Student: The target is a bacterial gamma-glutamylcyclotransferase, with this sequence: MANEFIFVYGTLRKGVNSFMSHLLVSHAEYLCEGSIQARLYEVDGYPGAVQSEDPYDTVIGEVYKTGQAATLFQNLDEYEECTINFQTPHEYTRKKITVKLADSTTVSASTYLFNHDVSTLHRIRSGDYLKR

The starting design is an 87-residue minibinder: MTEEERGRLERMLAKLDRLFAFLELEGLRPEYEVDGLDVTVTIRPSSPRWAGVSPRRFELSFNTRDTNKREVKTYIMGYLLSLRAQV

Backbone model:
């Protein structure tokens, strides 16, 4: 089984300590911090990131490596309500995105991107949910 | 109740309705009761697939001023995952 990467920028980060963050660490190994080219918004006590064409827009997060991708993503997709059993439009979609690592290299990682209109939401300008 | 509080309550209940539809597909019987801004969710197994699981009743009471949709979902999905681990 090839290893896959996941990038988490919100309630799954280590500082949040939720049941689902514990599920993440039981199926994946923390590697490092990373960033994506995106904007971060306050949704309703939890964040949403949307991709940006501006290379200065940055969202900070954590990169994990998993050898149990099928199981991990099955559980996370259900938690993020983006499976077929949830009505559309889904609030988040899982997509692969380029993550810039601390050593300036990149990896392709799955992340849950916000899929609703952000025009009325407050932008978290730091790009870091833990420093909002 | 303020207009902001009413709006927050209505969004929470809409979220619960959507999650409840999913839980029913999973063979659970979810319900809620509302008293002002306080909401109580009760979930019981309803399918034979859940025979023998414990606990057979999940209850969560919360105030919509203090609890967001993701927090409620986390508790509810935690219960479902705990049931799945037993079968």
């Amino acid at each position: 089984m090839a290893n896959e990467f996941i990038f988490v920028y919100g309630t799954l980060r280590k500082g949040v300590n939720s049941f689902m963050s514990h599920l993440l660490v039981s199926h994946a190994e923390y590697l490092c911090e990373g960033s994506i080219q995106a904007r971060l918004y306050e949704v309703d006590g939890y964040p949403g990131a949307v991709q940006s064409e501006d290379p200065y827009d940055t969202v900070i997060g954590e990169v994990y490596k998993t050898g149990q991708a099928a199981t991990l993503f099955q559980n996370l997709d259900e938690y993020e309500e983006c499976t077929i059993n949830f009505q559309t439009p889904h609030e988040y979609t899982r997509k692969k995105i380029t993550v810039k690592l601390a050593d300036s290299t990149t990896v392709s990682a799955s992340t849950y991107l916000f899929n609703h209109d952000v025009s009325t939401l407050h932008r978290i300008r730091s790009g870091d949910y833990l420093k909002r | 109740m303020t207009e902001e509080e009413r709006g927050r309550l209505e969004r929470m209940l809409a979220k619960l309705d959507r999650l409840f539809a999913f839980l029913e597909l999973e063979g659970l019987r979810p319900e809620y009761e509302v008293d002002g801004l306080d909401v109580t969710v009760t979930i019981r197994p309803s399918s034979p697939r859940w025979a023998g699981v414990s606990p057979r009743r999940f209850e969560l009471s919360f105030n919509t001023r203090d609890t967001n949709k993701r927090e409620v979902k986390t508790y509810i999905m935690g219960y479902l995952l705990s049931l799945r681990a037993q079968v």

How does it sit on the target?

Tutor: All structures and binding outcomes here are computed, and none has been measured. The binder mainly uses two helices. On helix 1, R8, K15 and R18 form salt bridges with target D44 or E81, while F22 and L25 lie against the target loop around N85. On helix 2, R70, K73, T74 and M77 surround target Y79, and L81 rests on target F19.

Student: How does G78A alter the way the binder recognises the target?

Tutor: Predicted recognition improves. G78, in binder helix 2, only grazes target F19, whereas alanine sets a methyl group against the ring. That probably fills a small gap, and alanine also suits a helix better than glycine. This candidate becomes the reference, the best design so far, on which further substitutions are made.

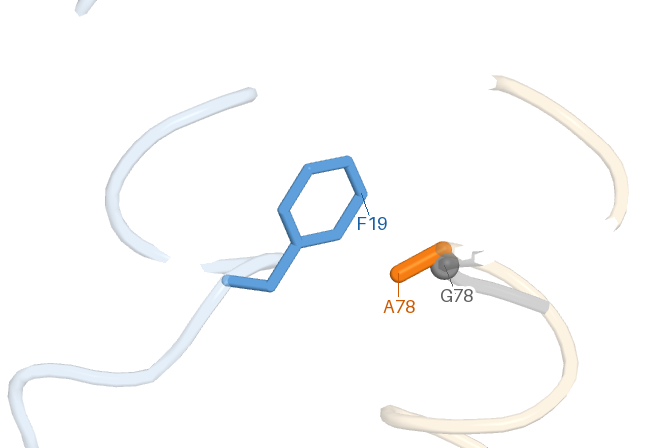
G78A beside target F19, with the old side chain gray, the new one orange and target residues blue. Throughout, dashed lines are the polar contacts of just the one model drawn; the description keeps to bonds found in a majority of the models.

Student: Does N68W disrupt the binder's association with the target?

Tutor: Yes, modelled association is severely disrupted. N68, in a binder loop, nestles against target G45 and hydrogen-bonds to its backbone. Tryptophan does neither and just brushes target D44, while binder R8 and K15 lose their salt bridges to D44. The bulky ring seems ill-suited to this close polar contact.

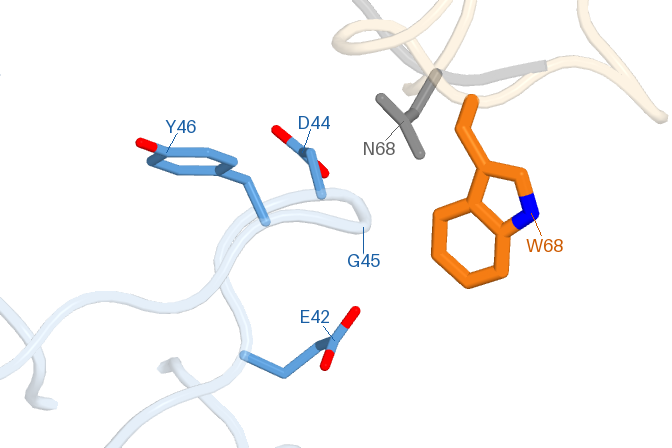
N68W with target D44, G45 and Y46.

Student: Would the A78G+L81F candidate bind better or worse than the reference?

Tutor: Far worse, by prediction. Both helix 2 positions lose contact with target F19: glycine has no side chain to offer, and F81 lies against target M20, L23 and N75 instead. Uncovering F19 may be the cost, though the pair doesn't reveal each substitution's share.

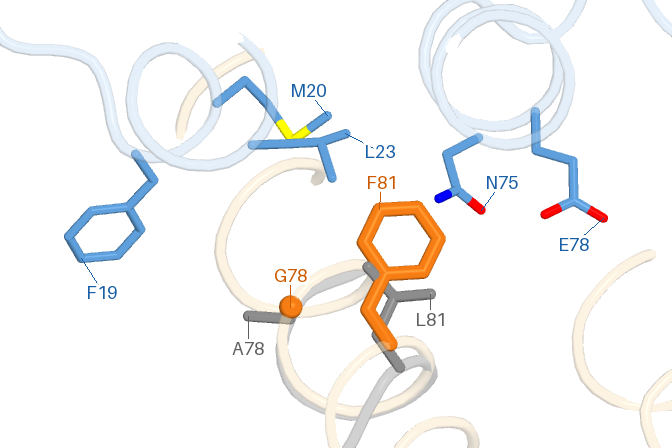
A78G+L81F with target F19, M20, L23 and N75.

Student: What's the effect of R70T+T74Y on binding?

Tutor: Negative, and the predicted drop is large. In helix 2, R70 stretches along target T11, Y46 and Y79 and pairs with E80; the short threonine reaches only T11. Binder Y74 touches target F19 and M20 but gives up T74's hydrogen bond to Y79. Either lost polar link could matter.

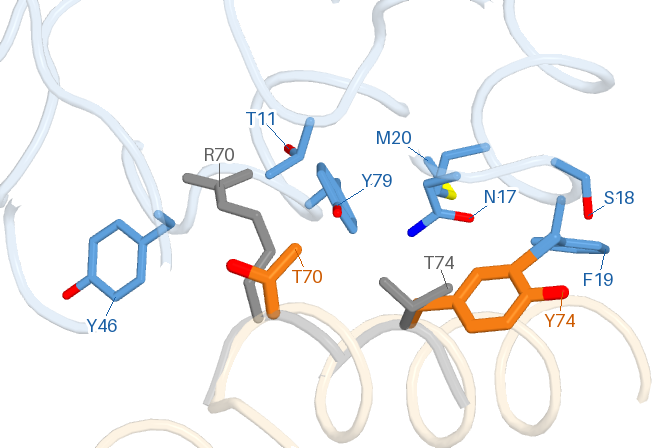
R70T+T74Y with target T11, F19, M20, Y46 and Y79.

Student: What's the binding verdict on L80V?

Tutor: Indifferent: no real change is expected. L80, in helix 2, only skims target E78, and valine makes no lasting contact, so there is apparently little to lose. The reference keeps leucine.

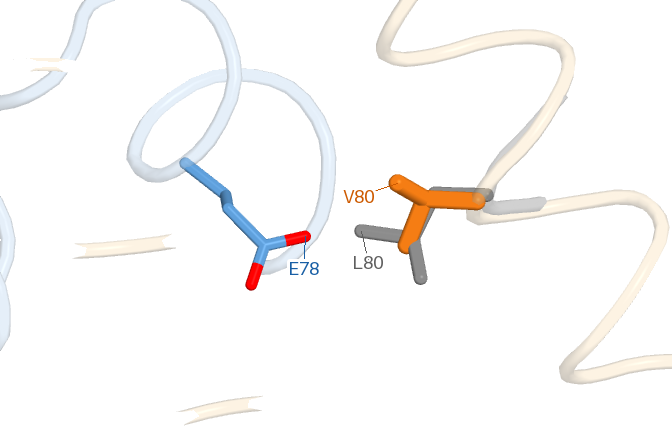
L80V near target E78.

Student: How does K73G alter recognition of the target?

Tutor: Computed recognition worsens. From helix 2, K73 lies along target Y79 and E81, hydrogen-bonding to the first's backbone and forming a salt bridge with the second. Glycine removes all of this and may also loosen the helix. A long, positive side chain seems well matched to this acidic spot.

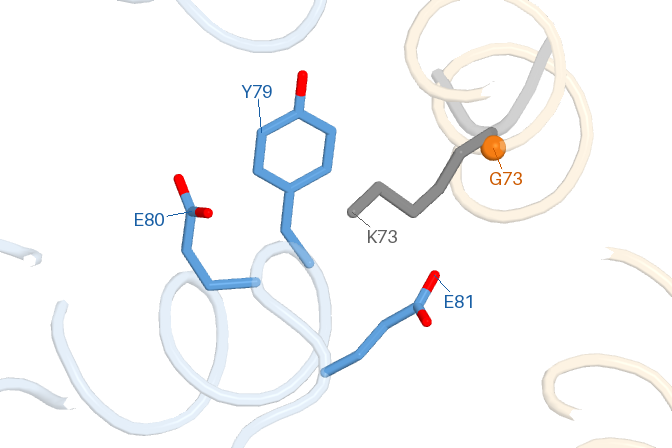
K73G with target Y79, E80 and E81.

Student: Does M77F+L81F disrupt association?

Tutor: No, association is predicted to be promoted. On helix 2, F77 covers target E78 and Y79 as methionine does, and F81 keeps target F19 while adding L23 and N75. With binder A78 present, F19 stays covered, unlike in A78G+L81F. The broader rings may fit more snugly, but neither earns the credit alone. Both join G78A in the reference.

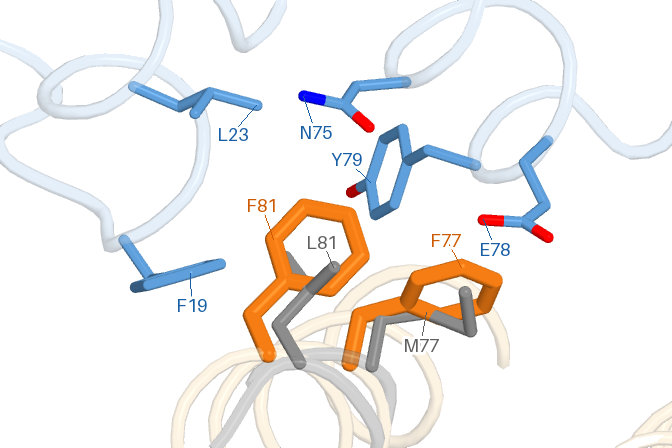
M77F+L81F with target F19, L23, N75, E78 and Y79.

Student: Would the R8F candidate bind better or worse?

Tutor: Worse than the reference, in the prediction. R8, in helix 1, forms a salt bridge with target D44. Phenylalanine still touches D44 but cannot complement its charge, which may explain the decline, even though binder R11 picks up a bridge there.

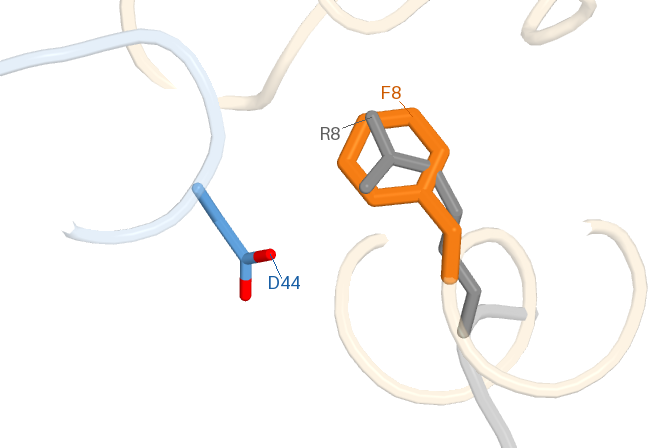
R8F beside target D44.

Student: What does F22L+L25V do to binding?

Tutor: Negative, with a large computed loss. Both helix 1 side chains shrink. Position 22 keeps target E78 but loses F86, and position 25 no longer reaches target N85. Hydrophobic character alone seems insufficient without the reach to meet that loop, though the two effects can't be separated.

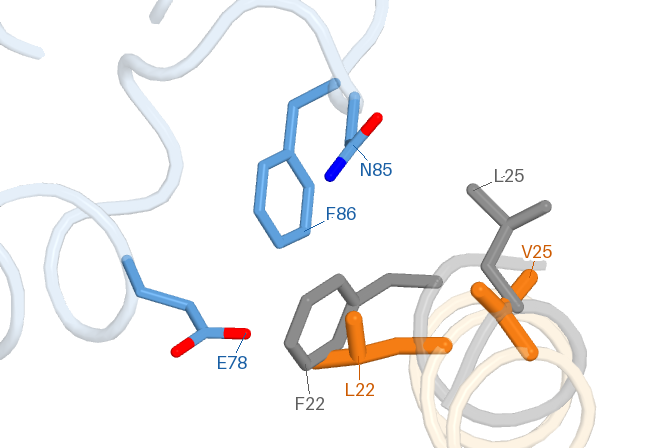
F22L+L25V with target E78, N85 and F86.

Student: What's the verdict on E59R?

Tutor: Unfavorable: much weaker predicted binding. Position 59, on binder strand 3, has no stable target contact with either side chain. Elsewhere, binder R70 comes away from target Y79, and binder R11 replaces R8 at target D44. These shifts don't readily explain so large a drop.

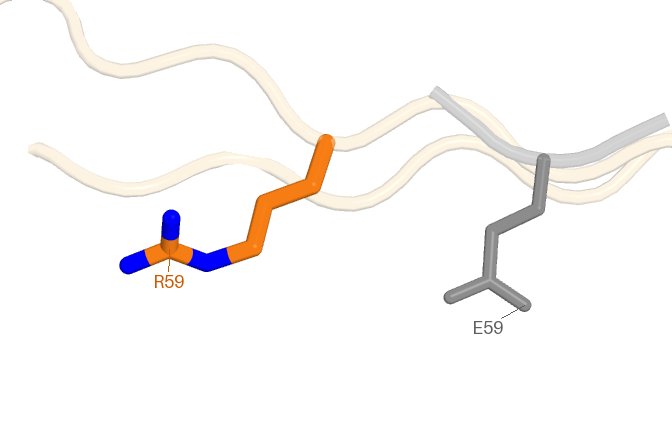
E59R, with the old binder laid onto the new pose and no target residue close enough to draw.

Student: How does F81Q alter recognition?

Tutor: Modelled recognition is essentially unchanged. This helix 2 position trades ring contacts with target F19, L23 and N75 for a hydrogen bond to N75, and binder R11 and K15 gain bridges to target D44. The polar gains may offset the lost packing. F81 stays.

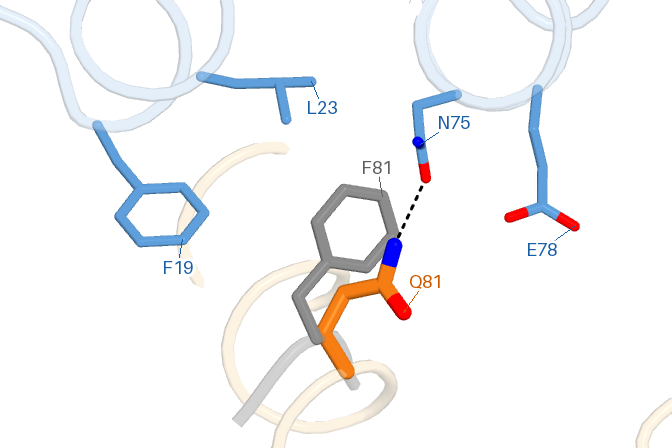
F81Q with target F19, L23 and N75.

Student: Does F77M+F81W disrupt association?

Tutor: No, association is expected to be about the same. M77 keeps helix 2 against target E78 and Y79. W81 retains the phenylalanine's partners and adds target M20, Y79 and a hydrogen bond to E78. More contacts bring no clear gain, though the substitutions could be cancelling each other. Neither is kept.

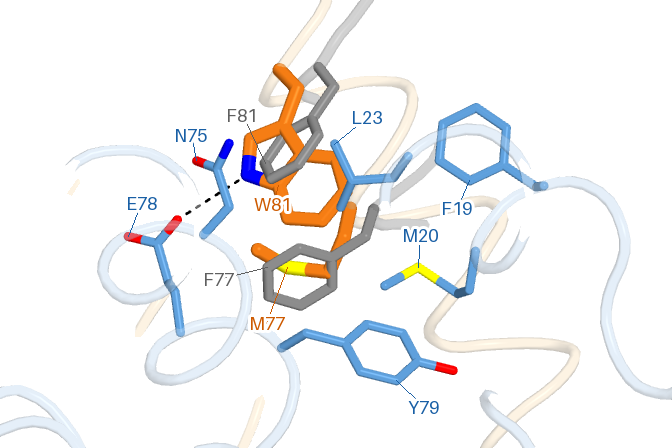
F77M+F81W with target F19, M20, L23, N75, E78 and Y79.

Student: Would F81R bind better or worse than the reference?

Tutor: Neither; it is predicted to be about level. Arginine stays against target F19 but lets go of L23 and N75. Together with the glutamine result, this suggests that binder position 81 is tolerant in this setting. The reference is unchanged.

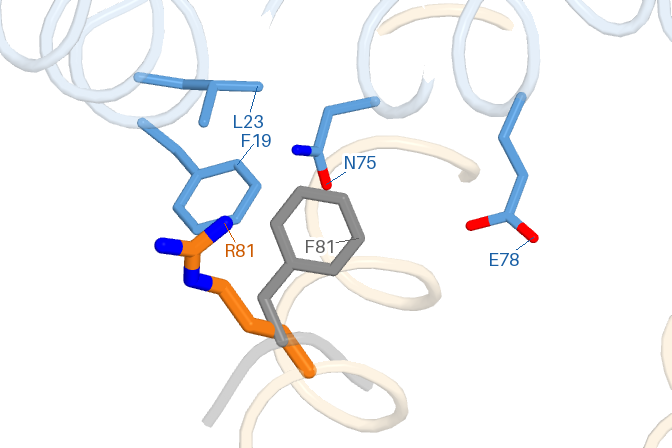
F81R with target F19, L23 and N75.

Student: What's the effect of K69Y?

Tutor: Positive, according to the prediction. K69, at the start of helix 2, forms salt bridges with target E81 and E91. Tyrosine instead lies against E81 and hydrogen-bonds to it, and neighbouring binder N68 gains contact with target Y46. Exposed salt bridges are often worth little in water, so a ring that both packs and bonds may offer more. Y69 enters the reference.

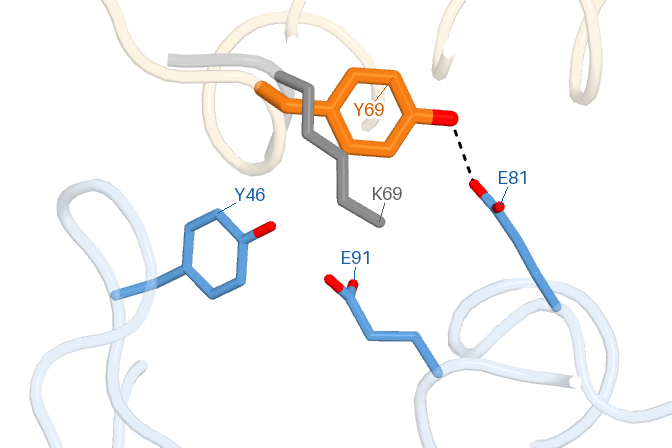
K69Y with target Y46, E81 and E91.

Student: What's the binding verdict on F22M?

Tutor: Indifferent: no real computed change. F22, on helix 1, spans target E78, N85 and F86, while methionine holds only F86. Since F22L+L25V loses F86, reaching that ring may be what counts here, although that pair also alters position 25. F22 remains.

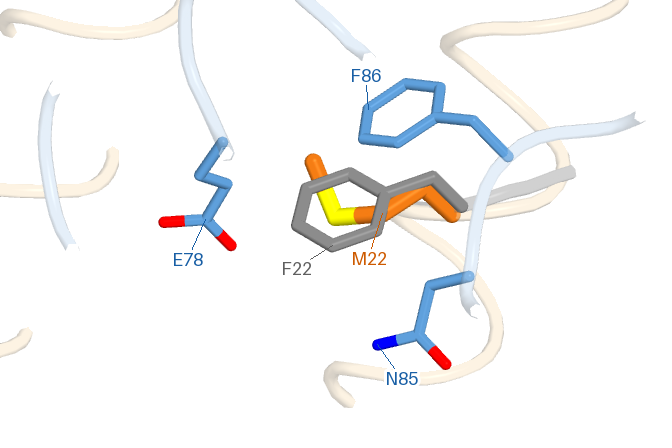
F22M with target E78, N85 and F86.

Student: How does R57E alter recognition?

Tutor: Predicted recognition stays about the same. Position 57 lies in a binder loop, and neither residue steadily engages the target, which is consistent with a harmless charge reversal. It isn't carried forward.

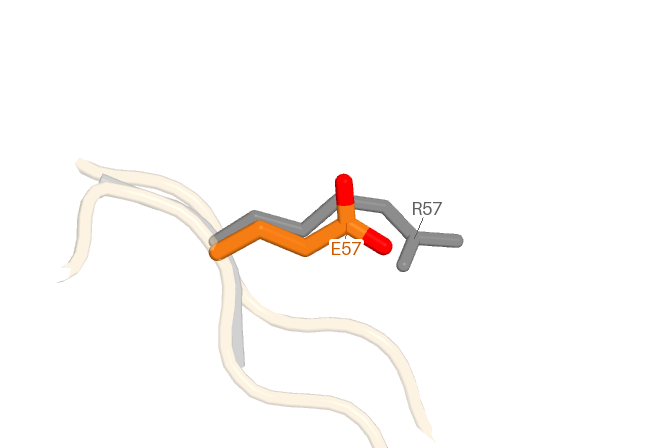
R57E, with no target residue close enough to draw.

Student: Does F22G+F77R disrupt association?

Tutor: Yes, modelled association is badly disrupted. Glycine strips helix 1 of F22's contacts, and binder L19 and L25 also leave target F86 and N85. On helix 2, R77 gains a salt bridge with target E78 but loses Y79. The new charge pair apparently can't make up for packing lost on both helices.

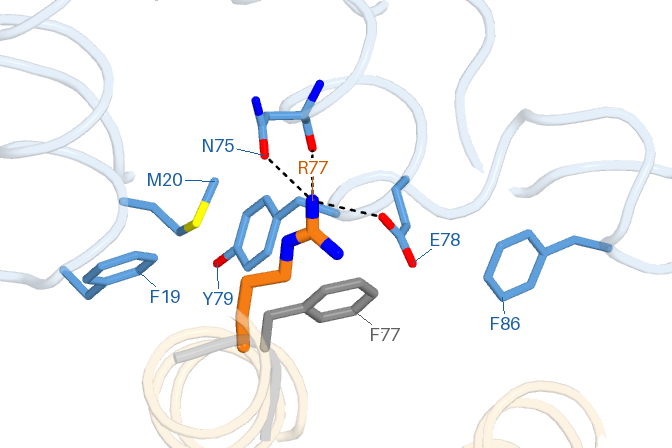
F77R with target E78, Y79 and F86.

Student: Would the R70E candidate bind better or worse?

Tutor: Worse than the reference, as computed. Glutamate at this helix 2 position still touches target T11 and Y46 and hydrogen-bonds to T11 and Y79. However, the salt bridge to target E80 disappears, as does binder K73's to E81. A negative charge probably sits poorly near those acids.

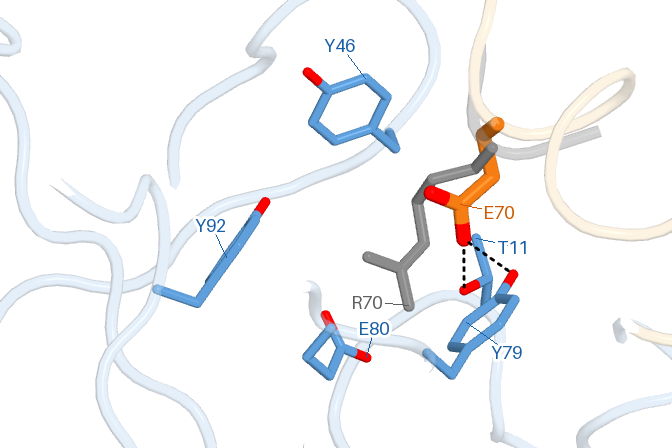
R70E with target T11, Y46, Y79 and E80.

Student: Which design comes out best overall?

Tutor: The one carrying K69Y+M77F+G78A+L81F. It is predicted to bind far better than the start, with a confidently modelled interface. Its sequence is: MTEEERGRLERMLAKLDRLFAFLELEGLRPEYEVDGLDVTVTIRPSSPRWAGVSPRRFELSFNTRDTNYREVKTYIFAYLFSLRAQV

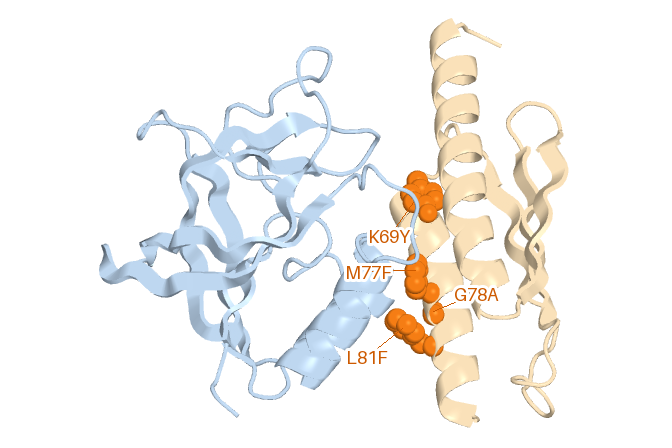
The whole final complex, target pale blue and binder pale orange, with side chains that differ from the start as orange spheres.

Student: So what does this target want from a binder?

Tutor: The predictions favor a helix that covers target F19 and Y79 while complementing the nearby acids. On the binder, that means long positive side chains at 70 and 73 for target E80 and E81, tyrosine at 69 against E81, and alanine at 78 against F19. Phenylalanines at 77 and 81 are favored as a pair, though 81 then tolerates glutamine or arginine.

Around that core, they favor binder N68 against the backbone of target G45, and arginine over phenylalanine at 8, near target D44. Positions 22 and 25 seem to need hydrophobic side chains long enough to reach target F86 and N85, with phenylalanine or methionine serving at 22.

They argue against tryptophan at 68, an acid at 70, glycine at 73 or 78, and, for unclear reasons, arginine at 59. The pairs R70T+T74Y, F22L+L25V and F22G+F77R are also best avoided: each gives up contact with target Y79, the loop at N85 and F86, or both.